Reading a Tryptophan Ridge: Binder Design Against a DUF192 Domain

What should a small protein do with a tryptophan that sits on an exposed strand, with arginines on either side of it along the chain? That side chain is the most distinctive feature of the site studied here. The target is a DUF192 domain-containing protein from Gammaproteobacteria, and the binder is a minibinder of 70 residues. Every structure and every outcome below is a computer prediction, not a laboratory measurement.

Target sequence: MGRLGRGWLLMLALFAVTPLQAQAIQAMLGGHSFQLELVADPDSRRQGLMGRTDLAAGEGMLFDFPEGTRPVIWMRNMQISLDLLFVDENARLVQIFAKVPPCAAPPCALYQADQALRFVIEVPPGTAEKLGLEVGDRLDLADHQLSPPPPY
Starting binder sequence: QEVLSLEDYKPVNYKGKDKNGKPVSLPLYGMLKKDREEFIEQLKNSPELLEEVIEMYEKPPKVKIFFIGQ

Folding the sequences together gives this model.
């Protein structure tokens, strides 16, 4: 009767706490490893990082957009600053908005893609500067750019 | 993640007028309803922002613009 106690509960608790999602990309940005949460459906893209009070070093989000899309970022619901990395379908960095602050009061600034592009990467503020990221850099996205873009 | 309703995901067109009084209808993809309503209020209250958004929609190639309401 006592054999079902601690050991089973610990194993069940461990399995019950095991991973909530498997949609992440291991990227290399400026020679540093990042775990980017993959955001490829309309619902996930709408939620993004809003409400977050922190974002750890080596963490971020990779938005993946349908073909022929120009993303626009609006920081109305953010509590932290971000670096915004705009990336084309060949994993090339084409625009950087560094240390973008939350929008404290309307009207909020719009951070617009200058062209149709495939990805927006959101990372902690100052990441681009610390890692020496520059427009024109080819990013290592674990070849995710080779997969089909998400549908509309 | 839990989907609450299809209404939360449907685009809504902003309907207003440009600086010359010409009617415009701008589809707002990618925003939750609450954020979309607030953004529409900003468009109504800022002629400069409205003109910026109109220019975004007119820039070739004409493609979908996705607003990410962070």
């Amino acid at each position: 009767m006592g054999r079902l106690g601690r050991g089973w509960l610990l194993m069940l608790a461990l399995f019950a706490v095991t991973p909530l999602q498997a949609q992440a990309i291991q990227a290399m940005l400026g020679g540093h490893s990042f775990q980017l949460e993959l955001v490829a459906d309309p619902d996930s893209r709408r939620q993004g990082l809003m409400g977050r009070t922190d974002l750890a070093a080596g963490e971020g989000m990779l938005f993946d957009f349908p073909e022929g899309t120009r993303p626009v970022i609006w920081m109305r619901n953010m509590q932290i600053s971000l670096d915004l990395l705009f990336v084309d379908e060949n994993a090339r960095l084409v625009q950087i908005f560094a240390k973008v602050p939350p929008c404290a009061a309307p009207p909020c600034a719009l951070y617009q893609a200058d062209q149709a592009l495939r990805f927006v990467i959101e990372v902690p503020p100052g990441t681009a500067e610390k890692l020496g990221l520059e427009v024109g850099d080819r990013l290592d996205l674990a070849d995710h750019q080779l997969s089909p873009p998400p549908p509309y | 993640q839990e989907v609450l309703s299809l209404e939360d995901y449907k685009p809504v067109n902003y309907k207003g007028k440009d600086k010359n009084g010409k009617p415009v209808s701008l589809p707002l993809y990618g925003m939750l309803k609450k954020d979309r309503e607030e953004f529409i209020e900003q468009l109504k209250n800022s002629p400069e922002l409205l003109e910026e958004v109109i220019e975004m929609y007119e820039k070739p190639p004409k493609v979908k613009i996705f607003f990410i309401g962070q």

The tryptophan is the target's Trp74. Its strand also carries Arg70 and Val72, with Arg76 just beyond. Nearby lie the acidic Asp43, the basic Arg45 and Arg46, and a greasy patch of Pro106, Pro107 and Leu110. In the starting design, a binder strand, residues 64 to 68, pairs with the target strand through backbone hydrogen bonds, while the binder's first helix covers Trp74. Each candidate below is compared with the best design so far, which at first is the starting design.

1. Q: Two replacements come together: tyrosine in place of Met31, in a binder loop, and tryptophan in place of Ile65, on the binder's pairing strand. What happens with two larger aromatic side chains?
A: The candidate is predicted to bind worse, so the starting design stays the best so far. Before the change, Met31 rests on the target's Trp74 and Ile65 on its Val72. Neither new side chain is placed reliably by the model, so the contacts cannot explain the result. Extra bulk may be hard to fit, but the pair cannot be separated.

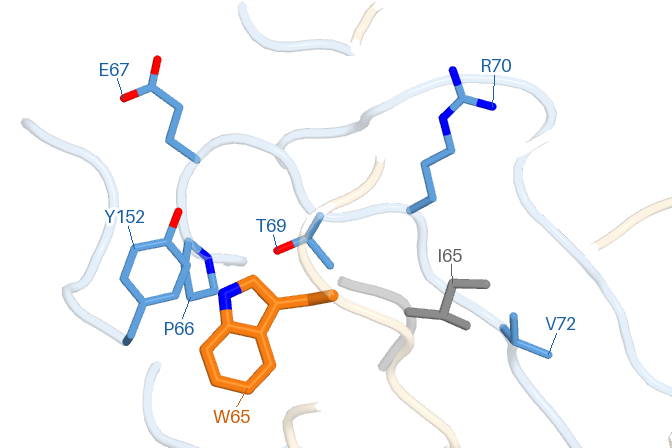
Close-up of tryptophan in place of the binder's Ile65, with the old side chain gray, the new one orange and target residues including Arg70, Val72 and Tyr152 blue. Here and below, any dashes link polar atoms that lie close in one sampled model; some don't hold up in repeat predictions, and the text doesn't count them.

2. Q: Next is isoleucine in place of Lys64, at the start of the same binder strand. What follows when a long charged side chain becomes a short greasy one?
A: Predicted affinity falls sharply, and the replacement is not kept. Lys64 shares backbone hydrogen bonds with the target's Arg70, and its side chain lies along the target's Tyr152. The position of Ile64 is uncertain in the model, so which of these contacts survives is unknown. One possible reason is that isoleucine lacks lysine's length and charge.

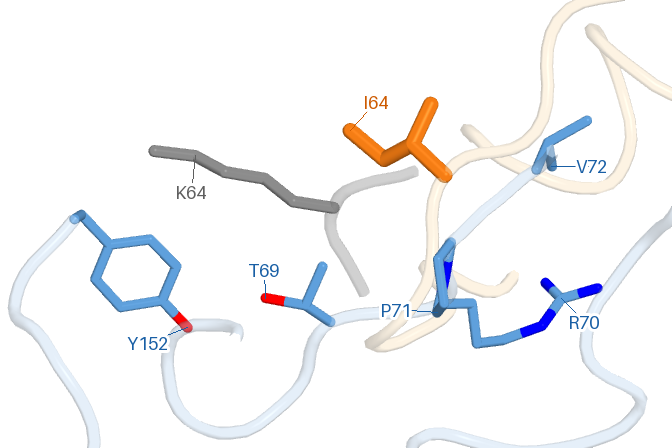
Close-up of isoleucine in place of the binder's Lys64, laid onto the earlier design's pose, with the target's Arg70, Val72 and Tyr152 among the residues drawn.

3. Q: Valine in place of Ile65 trims one carbon from the middle of the binder's strand. How much does that carbon matter?
A: Predicted binding is about the same, and the best design so far does not change. Ile65 touches the target's Val72, and Val65 does too. Elsewhere, the backbones of the binder's Pro61 and Lys64 gain hydrogen bonds to the target's Arg70 and Gly68. The likely reason for so small an effect is that one greasy side chain stands in for another of similar shape.

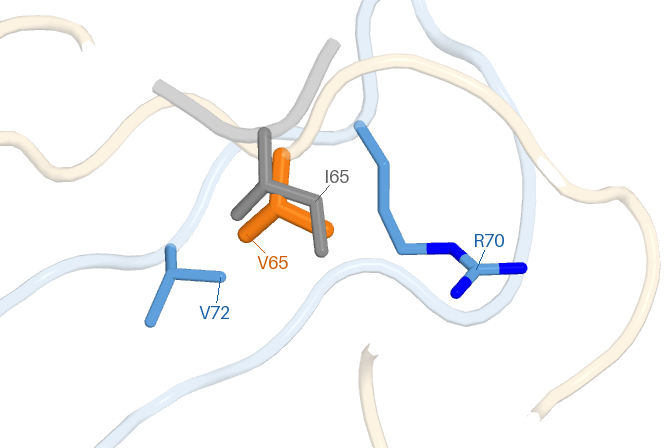
Close-up of valine in place of the binder's Ile65, with the target's Arg70 and Val72.

4. Q: Now the binder's second helix: leucine in place of Met56. Does a branched greasy side chain do the work of a straight one?
A: Predicted affinity hardly moves, so the starting design remains the one to beat. Met56 covers the target's Val72, Leu110 and Gln112, while its backbone bonds to Arg70. Leu56 keeps all of this except the contact with Leu110. The binder's Lys59 and Pro61 gain contacts with Arg70, and Asp35 loses its touch on Trp74. Leucine is probably greasy enough to cover most of the same surface.

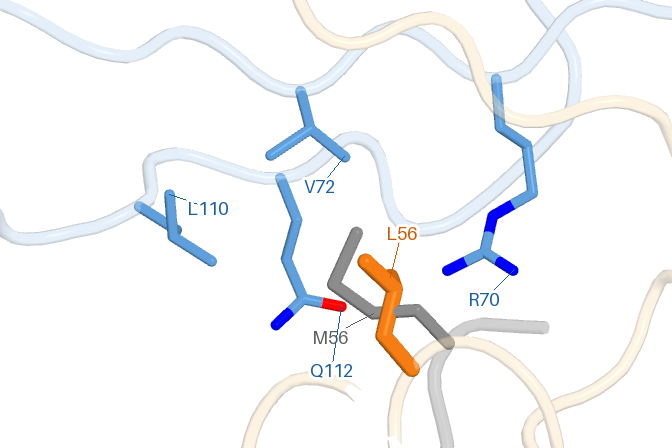
Close-up of leucine in place of the binder's Met56, with the target's Arg70, Val72, Leu110 and Gln112.

5. Q: Two aromatic positions change at once: alanine in place of Phe39, on the binder's first helix, and tryptophan in place of Phe67, on its strand. What is the combined effect?
A: The candidate is predicted to bind far worse, and neither replacement is carried forward. Phe39 rests on the target's Trp74 and Leu110, and Phe67 on its Val72. The model places neither new residue with confidence. Alanine is too small to cover what phenylalanine covers, which may contribute, but nothing here isolates it from the change at position 67.

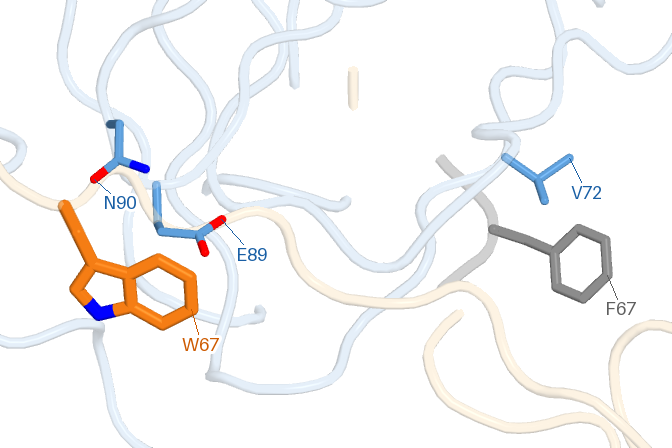
Close-up of tryptophan in place of the binder's Phe67, laid onto the earlier design's pose, with the target's Val72, Glu89 and Asn90.

6. Q: Further along the first helix comes methionine in place of Gln42. What does a greasy side chain do where a polar one stood?
A: Predicted binding is stronger, and this candidate becomes the best design so far. Gln42 touches the target's Pro106, and its side chain hydrogen-bonds to the backbone of Cys108. Met42 gives up that bond but spreads over Trp74, Pro106, Pro107 and Cys108. The binder's Asp35 loses its contact with Trp74. The gain plausibly comes from methionine's greasy surface meeting a mostly greasy patch.

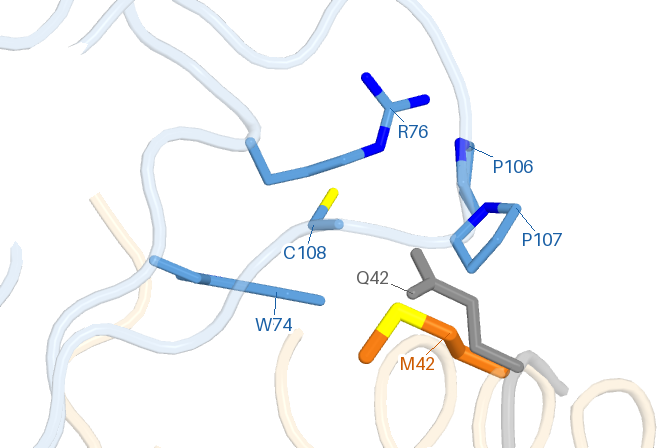
Close-up of methionine in place of the binder's Gln42, with the target's Trp74, Arg76, Pro106, Pro107 and Cys108.

7. Q: With Met42 in place, the next replacement is aspartate in place of Ser46, in the loop after the first helix. How does a negative charge fare there?
A: It is predicted to bind worse, and the Met42 design stands. Ser46 makes only slight contact with the target's Pro107, and so does Asp46. Away from the change, the binder's Tyr9 loses its packing against Asp43, and Phe66 loses contacts with Pro66 and Tyr152. A charge beside a proline gains no partner, which may be part of the reason.

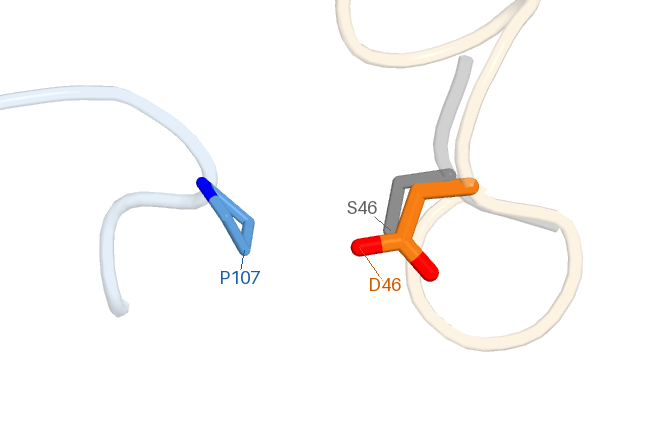
Close-up of aspartate in place of the binder's Ser46, with the target's Pro107.

8. Q: Two neighbors on the first helix change together: methionine in place of Glu38 and leucine in place of Phe39. Is greasy contact alone enough here?
A: Predicted affinity falls by a large margin, so both original residues stay. Glu38 lies against the target's Trp74 and Arg76 and forms a salt bridge with Arg76. Met38 keeps the packing but cannot form the salt bridge. Phe39 covers Trp74 and Leu110, whereas Leu39 reaches only Trp74. The lost charge pairing is a likely contributor, though the two replacements cannot be told apart.

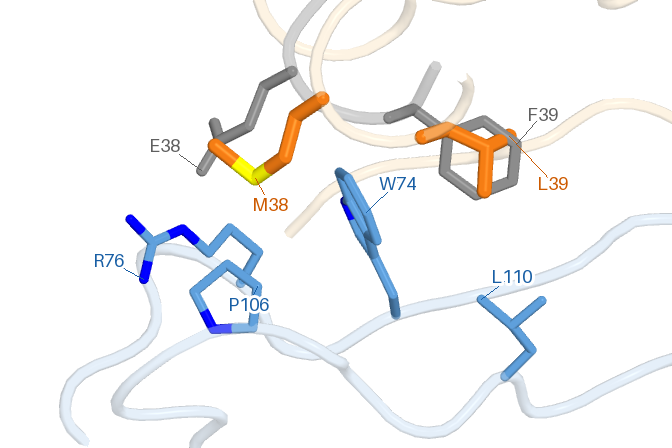
Close-up of methionine in place of the binder's Glu38 and leucine in place of its Phe39, with the target's Trp74, Arg76, Pro106 and Leu110.

9. Q: At the binder's tail end, leucine takes the place of Gln70. Can greasy packing stand in for polar bonds?
A: Predicted binding is essentially level, and the best design so far keeps its glutamine. The side chain of Gln70 hydrogen-bonds to the target's Glu122 and to the backbone of Leu49. Leu70 loses both bonds but packs against Phe63, Ile73, Met75, Met78 and Glu122, and its backbone still pairs with the target. The new greasy contacts may roughly repay the lost polar ones.

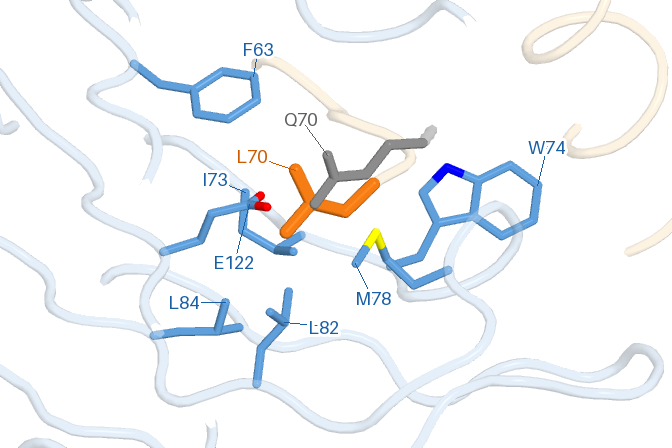
Close-up of leucine in place of the binder's Gln70, with the target's Phe63, Ile73, Met78 and Glu122 among the residues drawn.

10. Q: Two glutamates arrive together: one in place of Asp35, on the first helix, and one in place of Lys64, on the strand. One keeps its charge and the other reverses it. What is the result?
A: The pair is predicted to bind worse and is dropped. Glu35 keeps the salt bridge that Asp35 makes with the target's Arg46 and adds some packing. Glu64 keeps the backbone pairing with Arg70 and extends it to Gly68, but loses Lys64's contact with Tyr152. That loss may matter, yet the two changes are not separated, and the contacts do not settle the question.

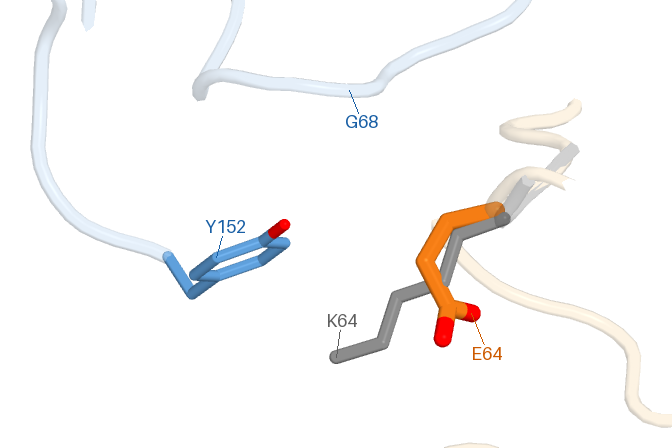
Close-up of glutamate in place of the binder's Lys64, with the target's Gly68 and Tyr152.

11. Q: Consider arginine in place of Lys34, on the first helix, with tyrosine in place of Phe67, on the strand. Both are close relatives of what they replace. Does the interface notice?
A: It does: predicted affinity falls, and the best design so far is unchanged. Position 34 has no steady contact with the target before or after. Phe67 and Tyr67 both rest on the target's Val72. The binder's Gln70, however, loses backbone bonds with Arg76 and Asn77. Tyrosine's added hydroxyl may suit a greasy neighbor less well, but the direct contacts do not explain the drop.

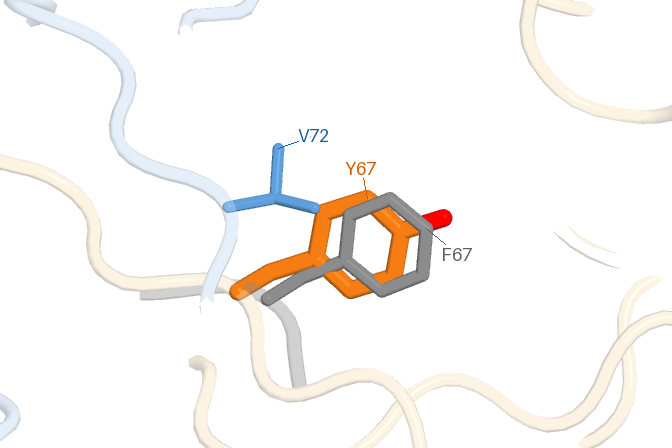
Close-up of tyrosine in place of the binder's Phe67, with the target's Val72.

12. Q: Near the end of the binder's strand, histidine takes the place of Ile68. What does a polar ring do in this spot?
A: Predicted binding is weaker, and isoleucine is retained. Ile68 packs among the target's Arg45, Phe65 and Ile73. His68 keeps Arg45 and Ile73, trades Phe65 for Phe63, and gains a side-chain hydrogen bond to the backbone of Arg45. The strand pairing holds, but the binder's Tyr9 loses its hydrogen bond to Asp43. A polar ring is probably a poorer match for these largely greasy surroundings.

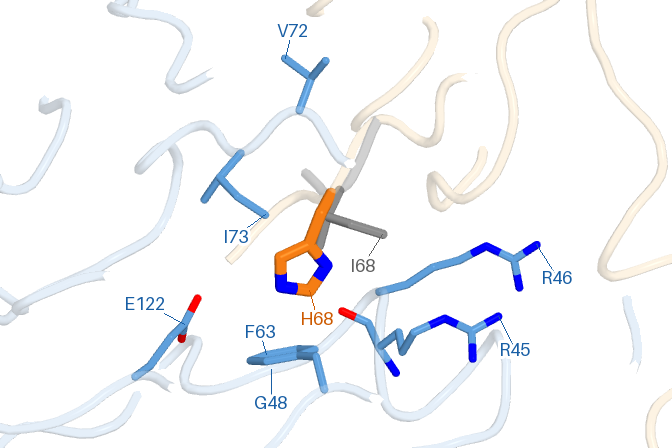
Close-up of histidine in place of the binder's Ile68, with the target's Arg45, Phe63, Val72 and Ile73 among the residues drawn.

13. Q: Valine in place of Gly69 puts a side chain into a binder loop where there was none. Is there anything for it to meet?
A: There is, yet the candidate is predicted to bind about as well as before, and glycine stays. Gly69 only grazes the target's Arg46, Met50, Trp74 and Asn77, while Val69 settles against Trp74. The added greasy contact is perhaps too small to register.

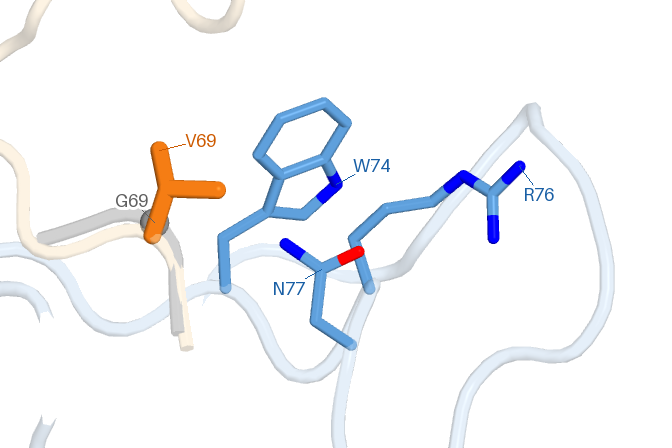
Close-up of valine in place of the binder's Gly69, with the target's Trp74, Arg76 and Asn77.

14. Q: Two greasy-for-greasy replacements are combined: isoleucine in place of Met56, on the second helix, and leucine in place of Ile65, on the strand. Does keeping the chemistry keep the binding?
A: No: predicted affinity falls steeply, and the Met42 design remains the best so far. Ile56 keeps the backbone bond to the target's Arg70 and the contacts with Val72 and Gln112, but loses Leu110. Leu65 shifts from Val72 to Arg70. Altered side-chain shape may be involved, but the contact changes look too modest for so large a fall, and neither replacement can be singled out.

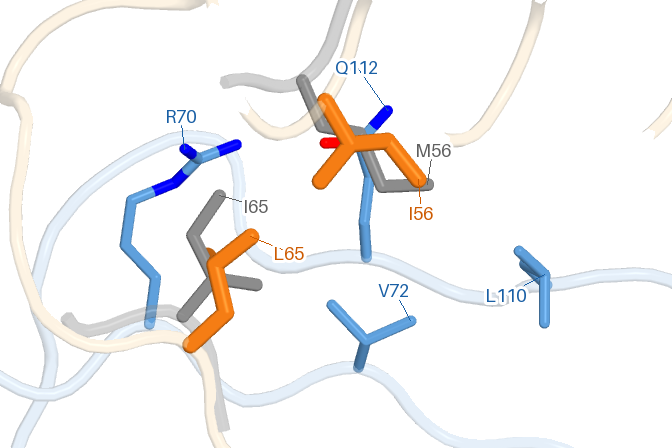
Close-up of isoleucine in place of the binder's Met56 and leucine in place of its Ile65, with the target's Arg70, Val72, Leu110 and Gln112.

15. Q: Position 56 again, now with lysine in place of Met56. The target's Asp114 is nearby. Can a charge pair pay its way here?
A: The candidate is predicted to bind worse, so methionine is kept. Lys56 does form a salt bridge with Asp114, and its backbone still bonds to Arg70. It loses Met56's packing on Val72 and Leu110, holding only Gln112. The new salt bridge probably does not repay the lost greasy contact.

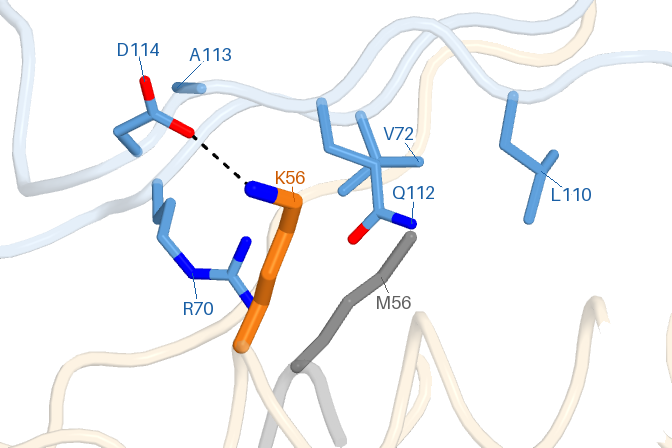
Close-up of lysine in place of the binder's Met56, with the target's Val72, Leu110, Gln112 and Asp114 among the residues drawn.

16. Q: Near the start of the binder chain, serine takes the place of Leu4 in a loop. The neighbor on the target is Asp43. What does a small polar residue offer?
A: Predicted affinity rises, and Ser4 joins Met42 in the best design so far. Leu4 merely rests on Asp43, while Ser4 makes a hydrogen bond to it. The side chain of the binder's Tyr9 also gains a hydrogen bond, to the backbone of Pro42. A polar side chain is likely the better company for a charged aspartate.

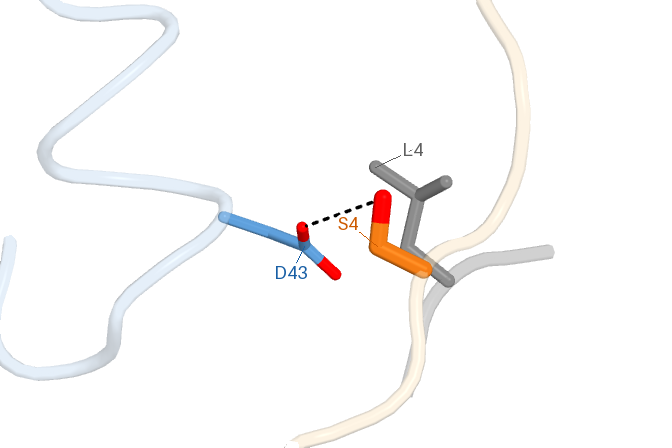
Close-up of serine in place of the binder's Leu4, with the target's Asp43.

17. Q: Two more replacements arrive together: valine in place of Lys17, on the binder's first strand, and aspartate in place of Leu32, in the loop leading into the first helix. What do they do?
A: The pair is predicted to bind better, and both are carried forward. Position 17 has no steady contact with the target in either form. Leu32 packs against the target's Arg46; Asp32 does the same and adds a salt bridge. Opposite charges meeting is a natural explanation, although this candidate alone cannot rule out a share for Val17.

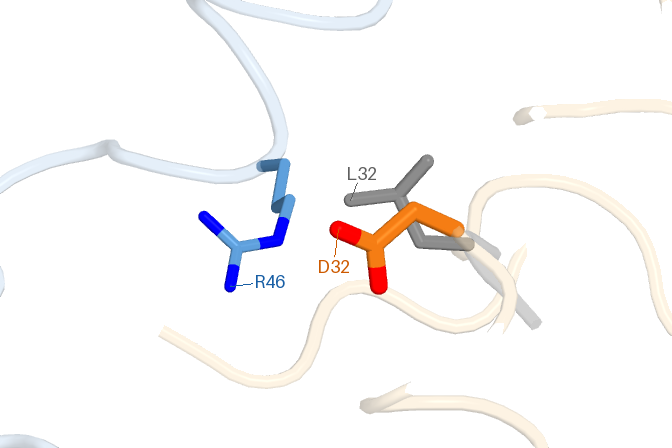
Close-up of aspartate in place of the binder's Leu32, with the target's Arg46.

18. Q: The same loop position is tested again, with methionine in place of Asp32 and Val17 left as it is. What does the charge contribute by itself?
A: Predicted binding is weaker without it, so Asp32 stays. Met32 still lies against the target's Arg46, but the salt bridge is gone. Tyr9 regains its bond to the backbone of Pro42, and Gln70 loses its contact with Gly48. Since only position 32 changes, the result supports the inference that negative charge is useful beside Arg46.

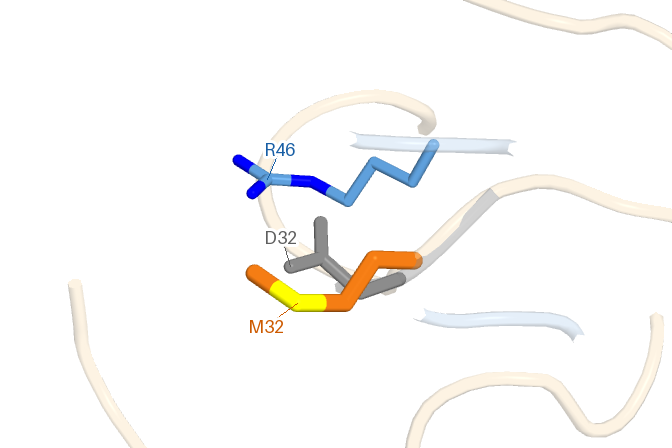
Close-up of methionine in place of the binder's Asp32, with the target's Arg46.

19. Q: Finally, on the second helix, glutamine takes the place of Leu49. Can a longer polar side chain cover the same ground?
A: It covers slightly more, yet it is predicted to bind worse, and leucine is kept. Leu49 rests on the target's Leu110; Gln49 touches both Leu110 and Pro107. The backbone of Gly69 gains a bond to Trp74, while Gln70 loses Gly48. A polar group set against greasy neighbors is a plausible cost.

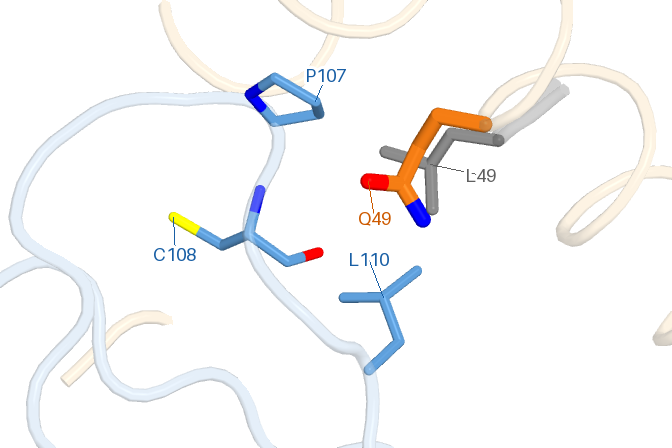
Close-up of glutamine in place of the binder's Leu49, with the target's Pro107, Cys108 and Leu110.

The overall best is therefore the design from candidate 17, which carries Ser4, Val17, Asp32 and Met42. Its predicted binding is far stronger than that of the starting design.

Final binder sequence: QEVSSLEDYKPVNYKGVDKNGKPVSLPLYGMDKKDREEFIEMLKNSPELLEEVIEMYEKPPKVKIFFIGQ

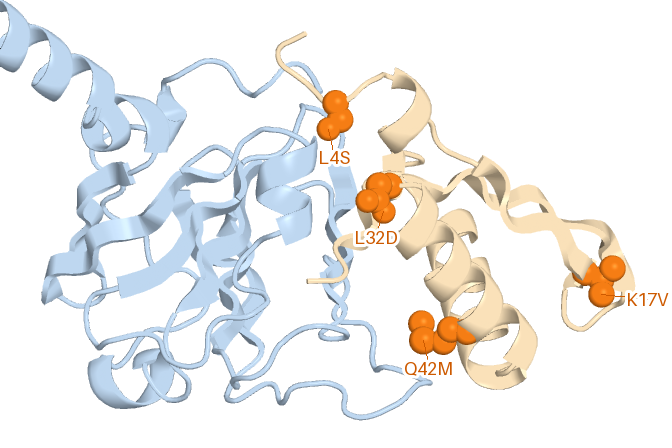
The whole final complex, with the target pale blue, the binder pale orange, and the side chains that differ from the starting design shown as orange spheres.

So what does this target want from a binder? The predictions favor matching each part of the surface in kind. Beside the target's Arg46, they favor a negative charge at binder position 32, the best-isolated lesson here. Asp35 also pairs with Arg46, and Glu38 pairs with Arg76. Removing Glu38's charge coincides with a large predicted loss, though Phe39 changes at the same time.

Around Trp74 and the prolines, a greasy side chain is favored at position 42, and Leu49 is favored over glutamine beside Leu110. Phe39 looks worth keeping, but both tests of it come paired with other changes. Near Asp43, the small polar Ser4 is predicted to help, although its hydrogen bond is not among the confident contacts of the final model.

Along the pairing strand, position 65 accepts valine in place of isoleucine, Ile68 is preferred to histidine, and Lys64 is best not exchanged for isoleucine. On the second helix, position 56 tolerates leucine but not lysine. Positions 69 and 70 are more forgiving, at least toward valine and leucine respectively. What to avoid, on these predictions, is polarity or charge set against the greasy patches, even when it finds a new partner, and the loss of a charge that already faces an arginine.